Reading a designed binder against ArcB, one mutation at a time

The surface that this binder covers on the target, the aerobic respiration control sensor protein ArcB (the chain here may be one domain of it), is built entirely from helices. It mixes greasy patches, a few aromatic rings, and charged side chains of both signs. ArcB is a bacterial sensor kinase that helps cells respond to oxygen availability. The binder is an 86-residue minibinder, and its contacts come mostly from its first and fourth helices and the loops next to them.

Target sequence: MLDKQLLEQYAELMGDDGVQDMYAAFADNIGGYLNHLQWLVKQRQEQELRNQAHKIKGACRSVGLRQLAQTMEKLERAEWQWQDVEHELAKWEAELPIHQHQIEAWLKARRIE
Starting binder sequence: MSEEEREIRRLASLIDQLVEMIAGDEENPEIRELRKQFRKAADEGDVEAFKEVAMRLVEELEKEISKDQPYYRILARDLKERLKEL

Predicted structure:
Amino acid sequence: MLDKQLLEQYAELMGDDGVQDMYAAFADNIGGYLNHLQWLVKQRQEQELRNQAHKIKGACRSVGLRQLAQTMEKLERAEWQWQDVEHELAKWEAELPIHQHQIEAWLKARRIE
Amino acid sequence: MSEEEREIRRLASLIDQLVEMIAGDEENPEIRELRKQFRKAADEGDVEAFKEVAMRLVEELEKEISKDQPYYRILARDLKERLKEL
Repeated sequence: MLDKQLLEQYAELMGDDGVQDMYAAFADNIGGYLNHLQWLVKQRQEQELRNQAHKIKGACRSVGLRQLAQTMEKLERAEWQWQDVEHELAKWEAELPIHQHQIEAWLKARRIE
Repeated sequence: MSEEEREIRRLASLIDQLVEMIAGDEENPEIRELRKQFRKAADEGDVEAFKEVAMRLVEELEKEISKDQPYYRILARDLKERLKEL
């Protein structure tokens, strides 16, 4: 679910173009972040994975992707086994484009007014 | 409430969220102390103190931003501009 209240606060602060720029920055970087996370999972590097999850969590929050950020908080802070991480990551990967379409639709709707 | 008070509340909320995104657990003692001063100034409605402490807090947060996190730099830049206008 998109955090529309936060996105509206950002739009008030920096304009619709500013929010678009922030989303573009997110979109340009998220693929690399995910690739790195997937690699850390394959290598079973727990502390590095928790650090990367923190980075992805912040990126998601910066563009109002609350549910995707919650998953990364679990990977960062919760007690888990690697099977849990693999399951959550697969689910997160499937959901990411759905959430990106939601924010893209929100941005498009504001330009049409 | 006054337009100025509304702006302080808006900026305080956004800056608090930026702290949570970048610093999280407040392990940096300078950020931890500035956040305490920031909240006090906002609660007291002291515009000049809020402006000064909030600016310092955002500047300290910028030191924690990695080169590949441009979304934080965009947000921090605009927050600082709005603080200057306060």

In the starting model, the binder's helix 4 does much of the work. Y71 packs on the target's A25, Y33, A59 and S62 and hydrogen-bonds to Y33, while the side chain of Y72 hydrogen-bonds to the backbone of G58. I74, L75, D78 and L79 continue along the target's D21, M22, Y10, L13 and M14, and R82 reaches the backbone of E12 and L13. Just before that helix, D68 pairs with the target's K55 and also meets Y33. From the binder's helix 1, L14 packs on Q9, Y10 and L13, and M21 on R61 and S62. In the loop that follows, D25 forms a salt bridge with R77.

Structures and outcomes here are all computed, not measured: each verdict reflects how a structure prediction model scores the variant's interface. Each step is compared with the current lead, which changes only when a variant beats it.

1. The first mutation is R82K, in the binder's helix 4. The predicted effect is neutral, and the starting design stays the current lead. R82 packs on the target's L13 and its side chain hydrogen-bonds to the backbone of E12 and L13. K82 keeps the packing but loses those hydrogen bonds, while L75 gains a contact with M14. Lysine keeps the positive charge and a long chain, which may be enough at this spot.

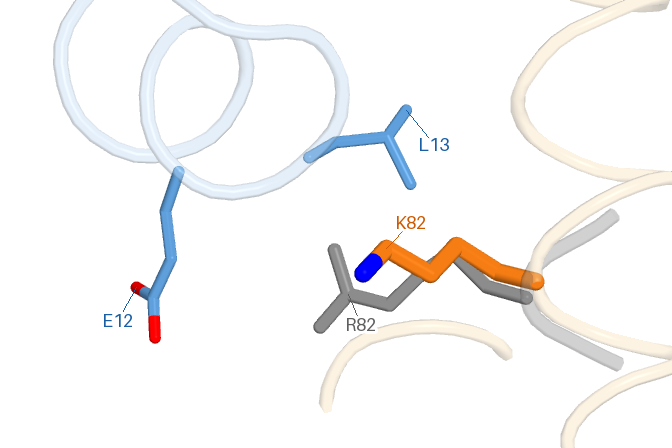
Close-up of R82K with the target's E12 and L13; the old side chain is gray, the new one orange and the target's residues blue. Each close-up shows one of several predicted models, with close polar atoms joined by dashes; the discussion ignores those that don't recur across predictions.

2. Next comes E20A, in the binder's helix 1. It is disfavored by the calculation, by a plain margin, so the lead is unchanged. E20 only grazes the target's R61, and so does A20; nearby, Q17 even picks up a hydrogen bond to Q9. The contacts therefore don't account for the drop. One possible reason is that alanine removes a negative charge from the neighborhood of a positive arginine.

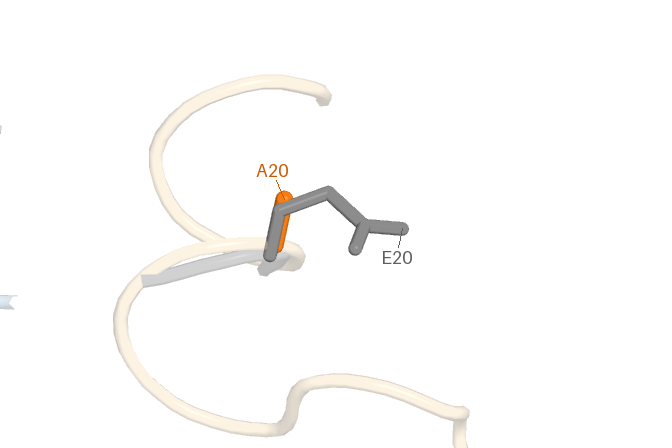
Close-up of E20A, with no target residue close enough to be drawn.

3. This step joins E26R+Q69E, one mutation in the loop after helix 1 and one in the loop before helix 4. The pair is superior by the score, by a plain margin, and becomes the current lead. E26 has no steady partner on the target, whereas R26 hydrogen-bonds to N51, packs on H54 and forms a salt bridge with E76. Q69 merely skims Y33 and K55, whereas E69 settles against K55. L75 also gains contacts with M14 and M22. Both changes put a charge near its opposite on the target, which probably helps, but the step doesn't show how much each contributes.

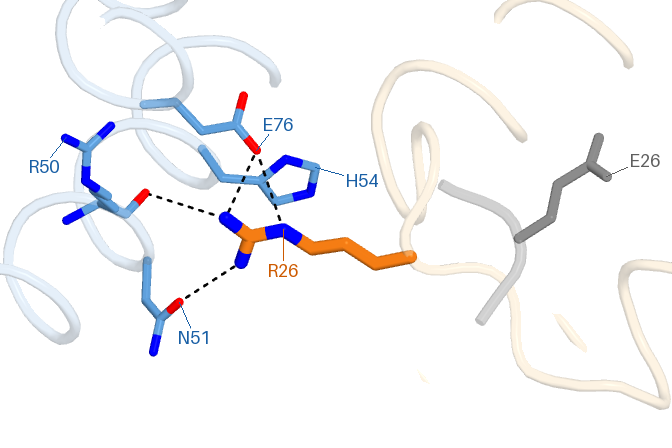
Close-up of E26R, with the old binder laid onto the new pose and the target's R50, N51, H54 and E76 drawn.

4. On the new lead, D68Y+D78L changes the loop before helix 4 and a position within that helix. The pair is expected to hurt badly, and the lead stands. D68 makes a salt bridge with the target's K55, packs on Y33 and hydrogen-bonds to Y33 through its own backbone; D78 packs on L13 and M14. The variant has no reliably predicted placement on the target, so its new contacts can't be read. Losing the negative charge opposite K55 is a likely part of the problem, though the two mutations can't be separated.

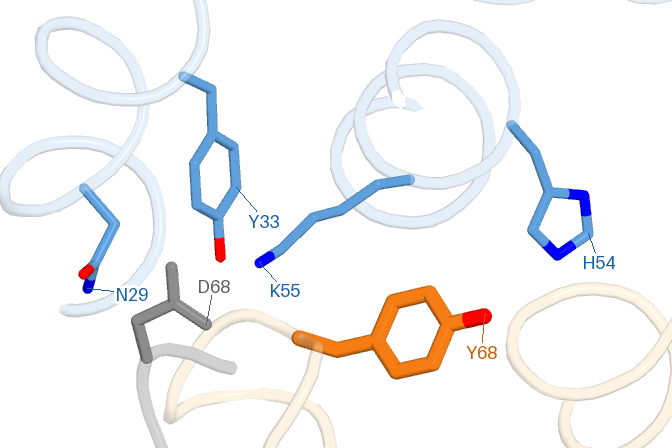
Close-up of D68Y, with the variant laid onto the earlier design's pose and the target's N29, Y33, H54 and K55 drawn.

5. R26Q+E69V revisits the two positions that changed in step 3. The predicted effect is strongly negative, so R26 and E69 stay. In the lead, R26 holds the target's N51, H54 and E76, and E69 lies against K55. With Q26 and V69 the model can't place the binder with confidence, so there are no new contacts to compare. Both replacements are uncharged, so the attraction to E76 and K55 would be gone, which fits the result without saying which loss matters more.

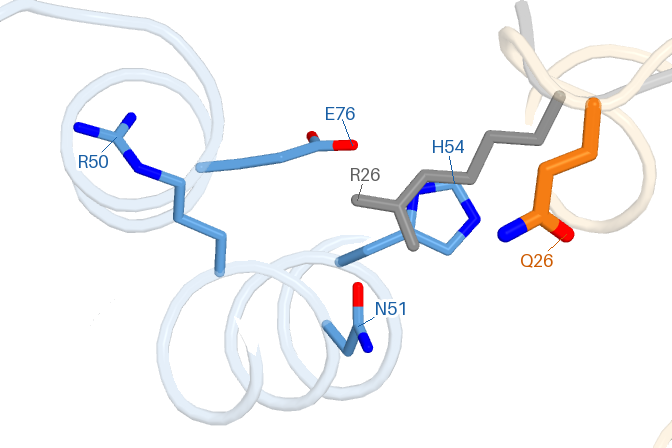
Close-up of R26Q with the target's R50, N51, H54 and E76.

6. E69R tests one of those loop positions alone. It is much inferior by the score, and E69 is kept. R69 still packs on the target's K55, just as E69 does, so the contact survives but its character changes. Elsewhere, L14 lets go of Q9, D68 stops packing on Y33, and L75 loses M22. The likely reason is charge: arginine sets a positive group against a positive lysine, where glutamate offers a negative one.

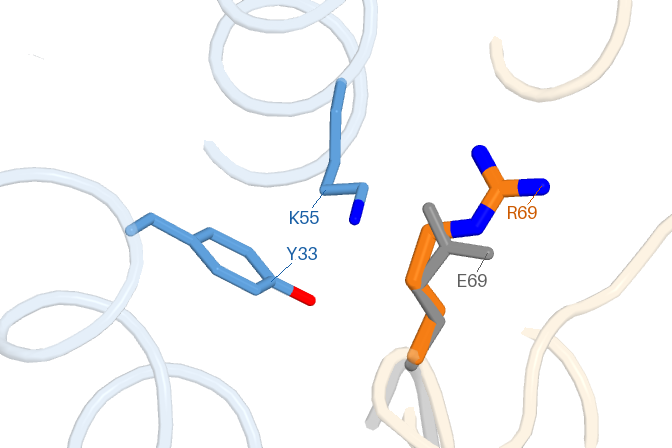
Close-up of E69R with the target's Y33 and K55.

7. R82S returns to the far part of helix 4 with a much smaller side chain. The calculation sees practically no difference, and R82 remains in the lead. R82 packs on the target's L13 and hydrogen-bonds to the backbone of E12 and L13; S82 retains only a slight touch on L13. Since so much contact disappears at no predicted cost, the arginine's interactions here probably contribute little to the score.

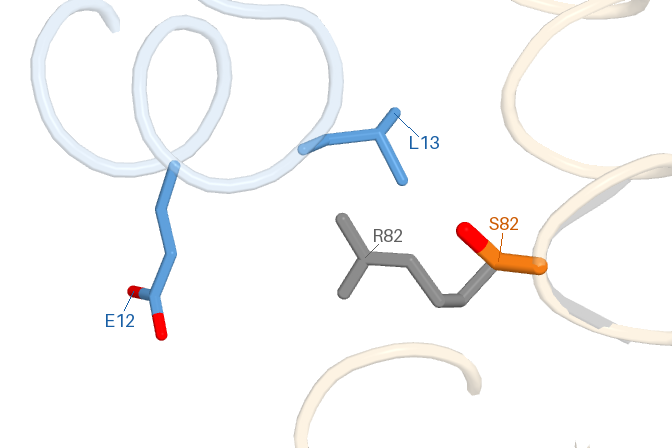
Close-up of R82S with the target's E12 and L13.

8. Y71L replaces an aromatic residue in the binder's helix 4 with an aliphatic one. It is predicted to be very harmful, and the lead holds. Y71 packs on the target's A25, Y33 and A59 and hydrogen-bonds to Y33. L71 finds plenty of greasy company in M22, A25 and F26, along with S62, but leaves Y33. Around it, D68 stops packing on Y33, P70 leaves A25, and Y72 loses its hydrogen bond to the backbone of G58. Leucine has neither a ring nor a hydroxyl, so it can't replace what tyrosine offers Y33, a plausible source of the loss.

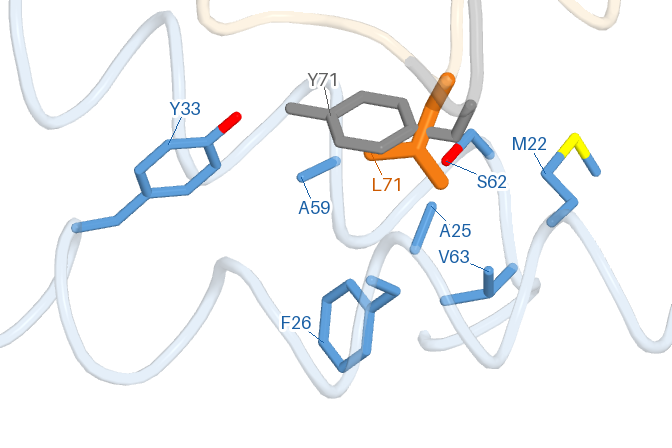
Close-up of Y71L with the target's M22, A25, F26, Y33, A59, S62 and V63.

9. I22V+D68E pairs a small trim in helix 1 with a slightly longer acid in the loop before helix 4. Together they are strongly disfavored by the calculation, so neither is adopted. V22 keeps the backbone hydrogen bond that I22 makes to the target's H54. E68 keeps both the salt bridge with K55 and its backbone hydrogen bond to Y33, but no longer packs on Y33. The extra length of glutamate may spoil the fit beside that ring, although the pair leaves the blame unassigned.

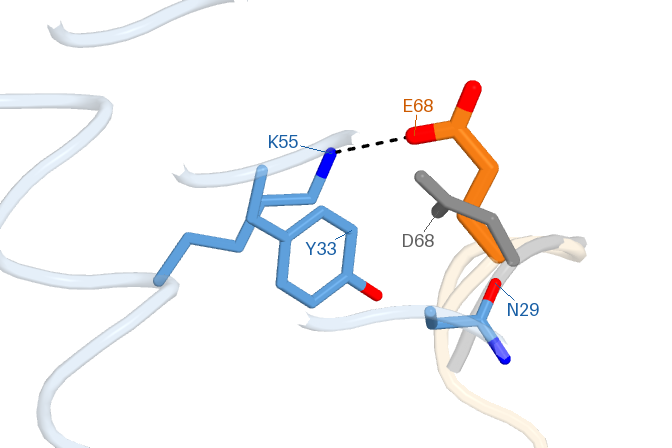
Close-up of D68E with the target's N29, Y33 and K55.

10. R10N sits in the binder's helix 1. It is predicted to be harmless, neither gaining nor losing ground, and R10 stays. R10 packs on the target's E12 and forms a salt bridge with it. N10 is shorter and uncharged, and only brushes Q9 and E12; L75 also loses its contact with M22. This salt bridge therefore seems to add little to the score, unlike a simple tally of contacts would suggest.

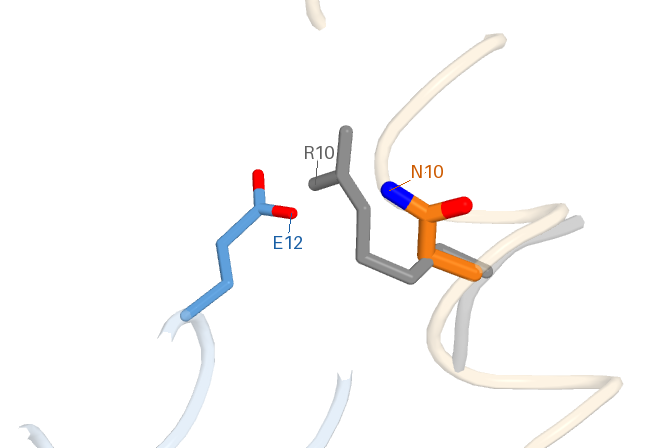
Close-up of R10N with the target's E12.

11. Y71W+L79I changes two positions on helix 4. The pair is far inferior by the score, and the lead is unchanged. W71 spreads over more of the target than Y71 does, packing on A25, F26, N29, Y33, A59 and S62, but it has no hydrogen bond to Y33. I79 only grazes L13, where L79 packs firmly, and L75 loses M22. More surface contact evidently doesn't rescue the design; the missing hydrogen bond is a reasonable suspect, with L79I possibly adding to the damage.

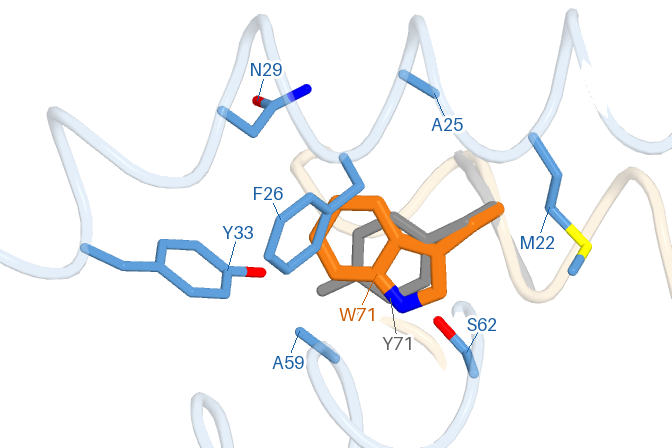
Close-up of Y71W with the target's M22, A25, F26, N29, Y33, A59 and S62.

12. E20Q+I22V places two mild changes in the binder's helix 1. They are expected to hurt, by a plain margin, and are not carried forward. Q20 has no steady contact with the target, where E20 lightly touches R61. V22 only skims H54, where I22 makes a backbone hydrogen bond to it. Glutamine is close to glutamate in size but lacks its charge, so a weaker attraction to R61 may play a part, as may the changed contact at H54.

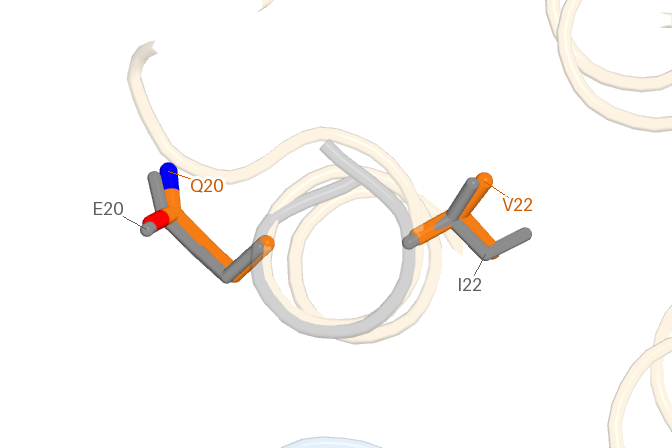
Close-up of I22V and E20Q, with no target residue close enough to be drawn.

13. D25E lengthens an acid in the loop after helix 1. The predicted effect is nil, give or take, and D25 stays in the lead. D25 forms a salt bridge with the target's R77 while lying near the like-charged E76. E25 does the same and also packs on R77, though R10 loses its salt bridge with E12. Both acids carry the same negative charge, which probably explains why the swap is tolerated.

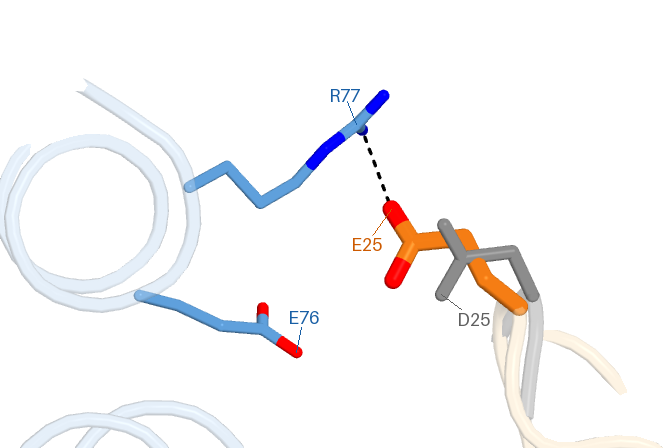
Close-up of D25E with the target's E76 and R77.

14. Y72W exchanges one aromatic for a larger one in helix 4. It is predicted to be severely harmful, so Y72 is retained. The side chain of Y72 hydrogen-bonds to the backbone of the target's G58 and packs on that residue. W72 packs on G58 and S62 but makes no such hydrogen bond. Nearby, Y71 gains S62 while M21 loses it. The bulkier ring keeps the aromatic character, so the lost hydrogen bond, the extra size, or both may be at fault.

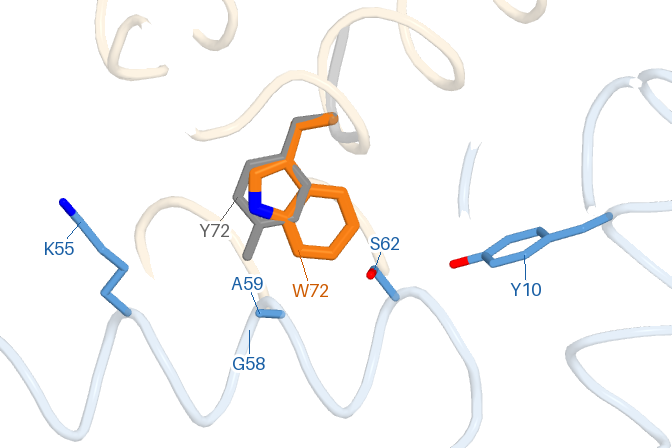
Close-up of Y72W with the target's Y10, K55, G58, A59 and S62.

15. M21F puts an aromatic ring in the binder's helix 1. It is favored by the calculation, by a plain margin, and becomes the current lead alongside R26 and E69. M21 packs on the target's G58, R61 and S62. F21 keeps R61 and S62, gives up G58 and gains L6. The broad, greasy ring probably suits this mixed patch, where it can meet both L6 and the side chain of R61.

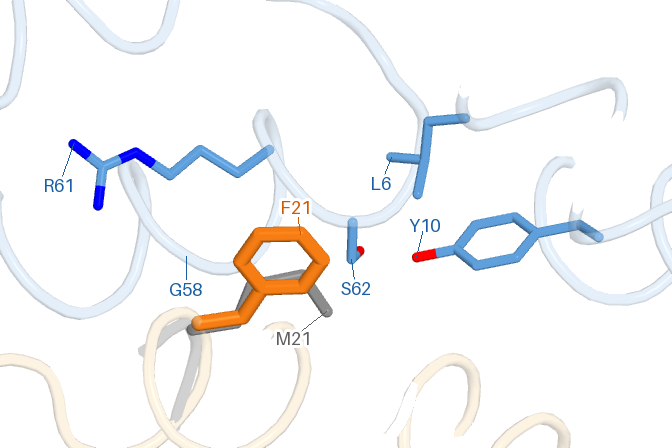
Close-up of M21F with the target's L6, Y10, G58, R61 and S62.

16. D16E+D43R alters one position in helix 1 and one in helix 2. The score stays essentially level, and the lead keeps both aspartates. None of the four side chains, old or new, has a steady contact with the target. That is consistent with the flat result, even though D43R reverses a charge.

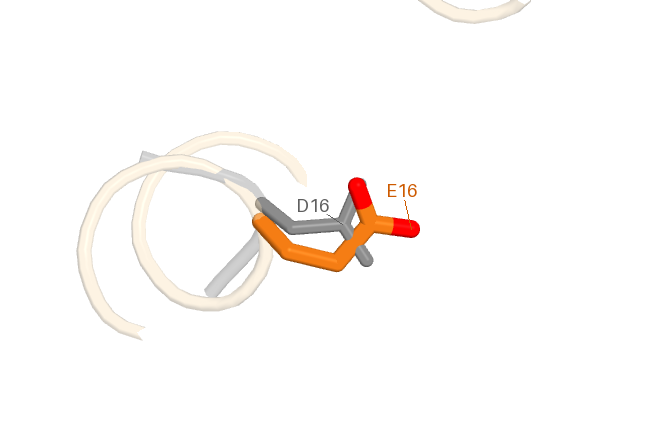
Close-up of D16E, with no target residue close enough to be drawn.

17. A23S+G24Y modifies the end of helix 1 and the loop that follows. The pair is predicted to do great harm, and the lead stands. A23 and G24 each lightly touch the target's H54; S23 has no steady contact, and Y24 only brushes R77. The losses spread to neighbors: F21 leaves L6, I22 loses its backbone hydrogen bond to H54, and R26 loses its hydrogen bond to N51. Replacing glycine with a bulky tyrosine may well disturb this tight stretch, but A23S isn't tested separately.

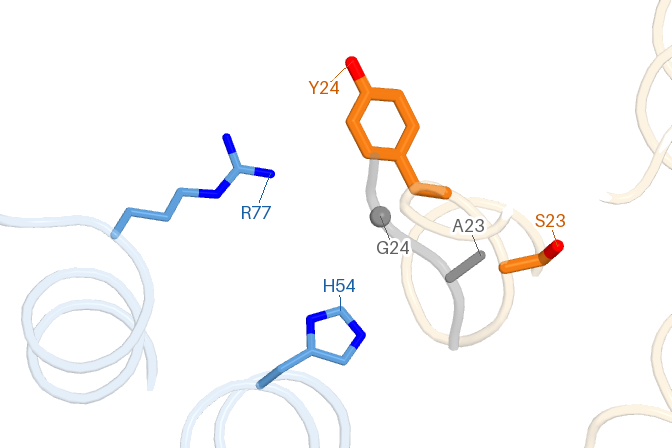
Close-up of G24Y and A23S with the target's H54 and R77.

18. Y72S goes the other way in size at a helix 4 position seen in step 14. It is heavily disfavored by the calculation, and Y72 remains. In this lead, the side chain of Y72 hydrogen-bonds to the backbone of both G58 and A59 and packs on G58 and S62. S72 barely reaches S62, and L75 loses M22. Serine still has a hydroxyl, but it is much smaller and has no ring, so it probably can't span the same distance.

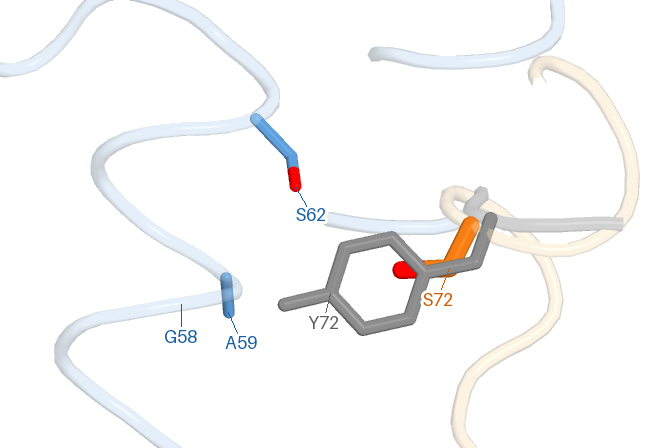
Close-up of Y72S with the target's G58, A59 and S62.

19. R82K appears again, now on the lead that carries F21, R26 and E69. Once more it is predicted to be harmless but no improvement, so R82 stays. As in step 1, K82 keeps its packing on the target's L13 and loses the hydrogen bonds to the backbone of E12 and L13. The repeat suggests that this position is just as tolerant in the improved binder.

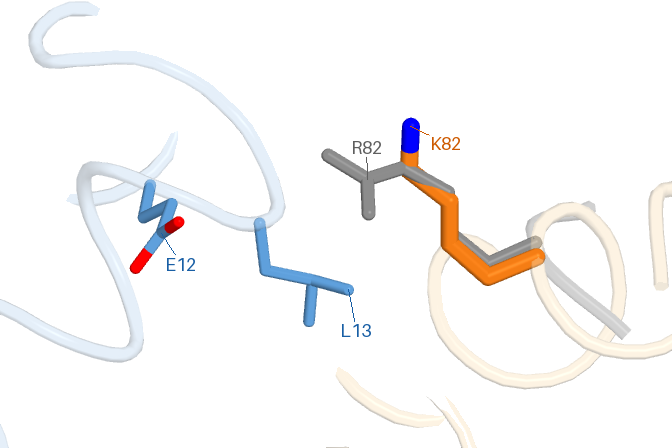
Close-up of R82K with the target's E12 and L13.

The overall best is therefore the step 15 design, which differs from the start by M21F, E26R and Q69E. Its computed interface is a confident one, and by the score it is far superior to the starting design. Whether it truly binds remains unknown.

Final binder sequence: MSEEEREIRRLASLIDQLVEFIAGDRENPEIRELRKQFRKAADEGDVEAFKEVAMRLVEELEKEISKDEPYYRILARDLKERLKEL

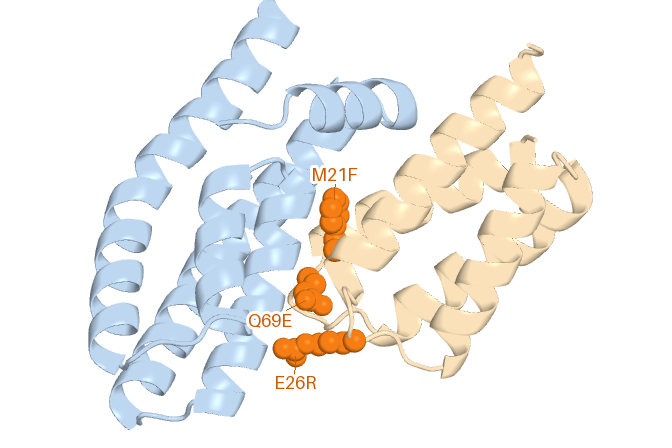
The whole final complex, with the target in pale blue, the binder in pale orange, and the side chains that differ from the start as orange spheres.

What does this target want from a binder? The predictions favor tyrosines at binder positions 71 and 72. At 71, the ring and hydroxyl together serve the target's Y33 and the small residues around it. Leucine does badly there, and tryptophan does badly too, though only in company with L79I. At 72, the side chain should reach the backbone of G58 and A59: tryptophan and serine both fail by a wide margin, so neither bulk nor a hydroxyl alone is enough.

The target's K55 calls for negative charge. E69 is clearly preferred to arginine, and D68 also pairs with K55 while touching Y33. Replacing D68 with tyrosine or glutamate goes badly, but always alongside a second mutation, so that lesson is less certain. Across the interface, an arginine at 26 suits N51, H54 and E76. Its support comes from paired changes, so its own share is not known.

On helix 1, a phenylalanine at 21 is favored beside L6, R61 and S62. An acid at 20 is worth keeping near R61, even though its visible contact is slight. The glycine at 24 and its neighbor A23 are best left alone until each is tested separately.

Other positions give more freedom. R82 accepts lysine or serine, R10 accepts asparagine, and D25 accepts glutamate, all with little predicted change. The general things to avoid are like charges facing each other, swaps that add bulk but drop a tyrosine's hydrogen bond, and the assumption that every modelled salt bridge or hydrogen bond matters equally.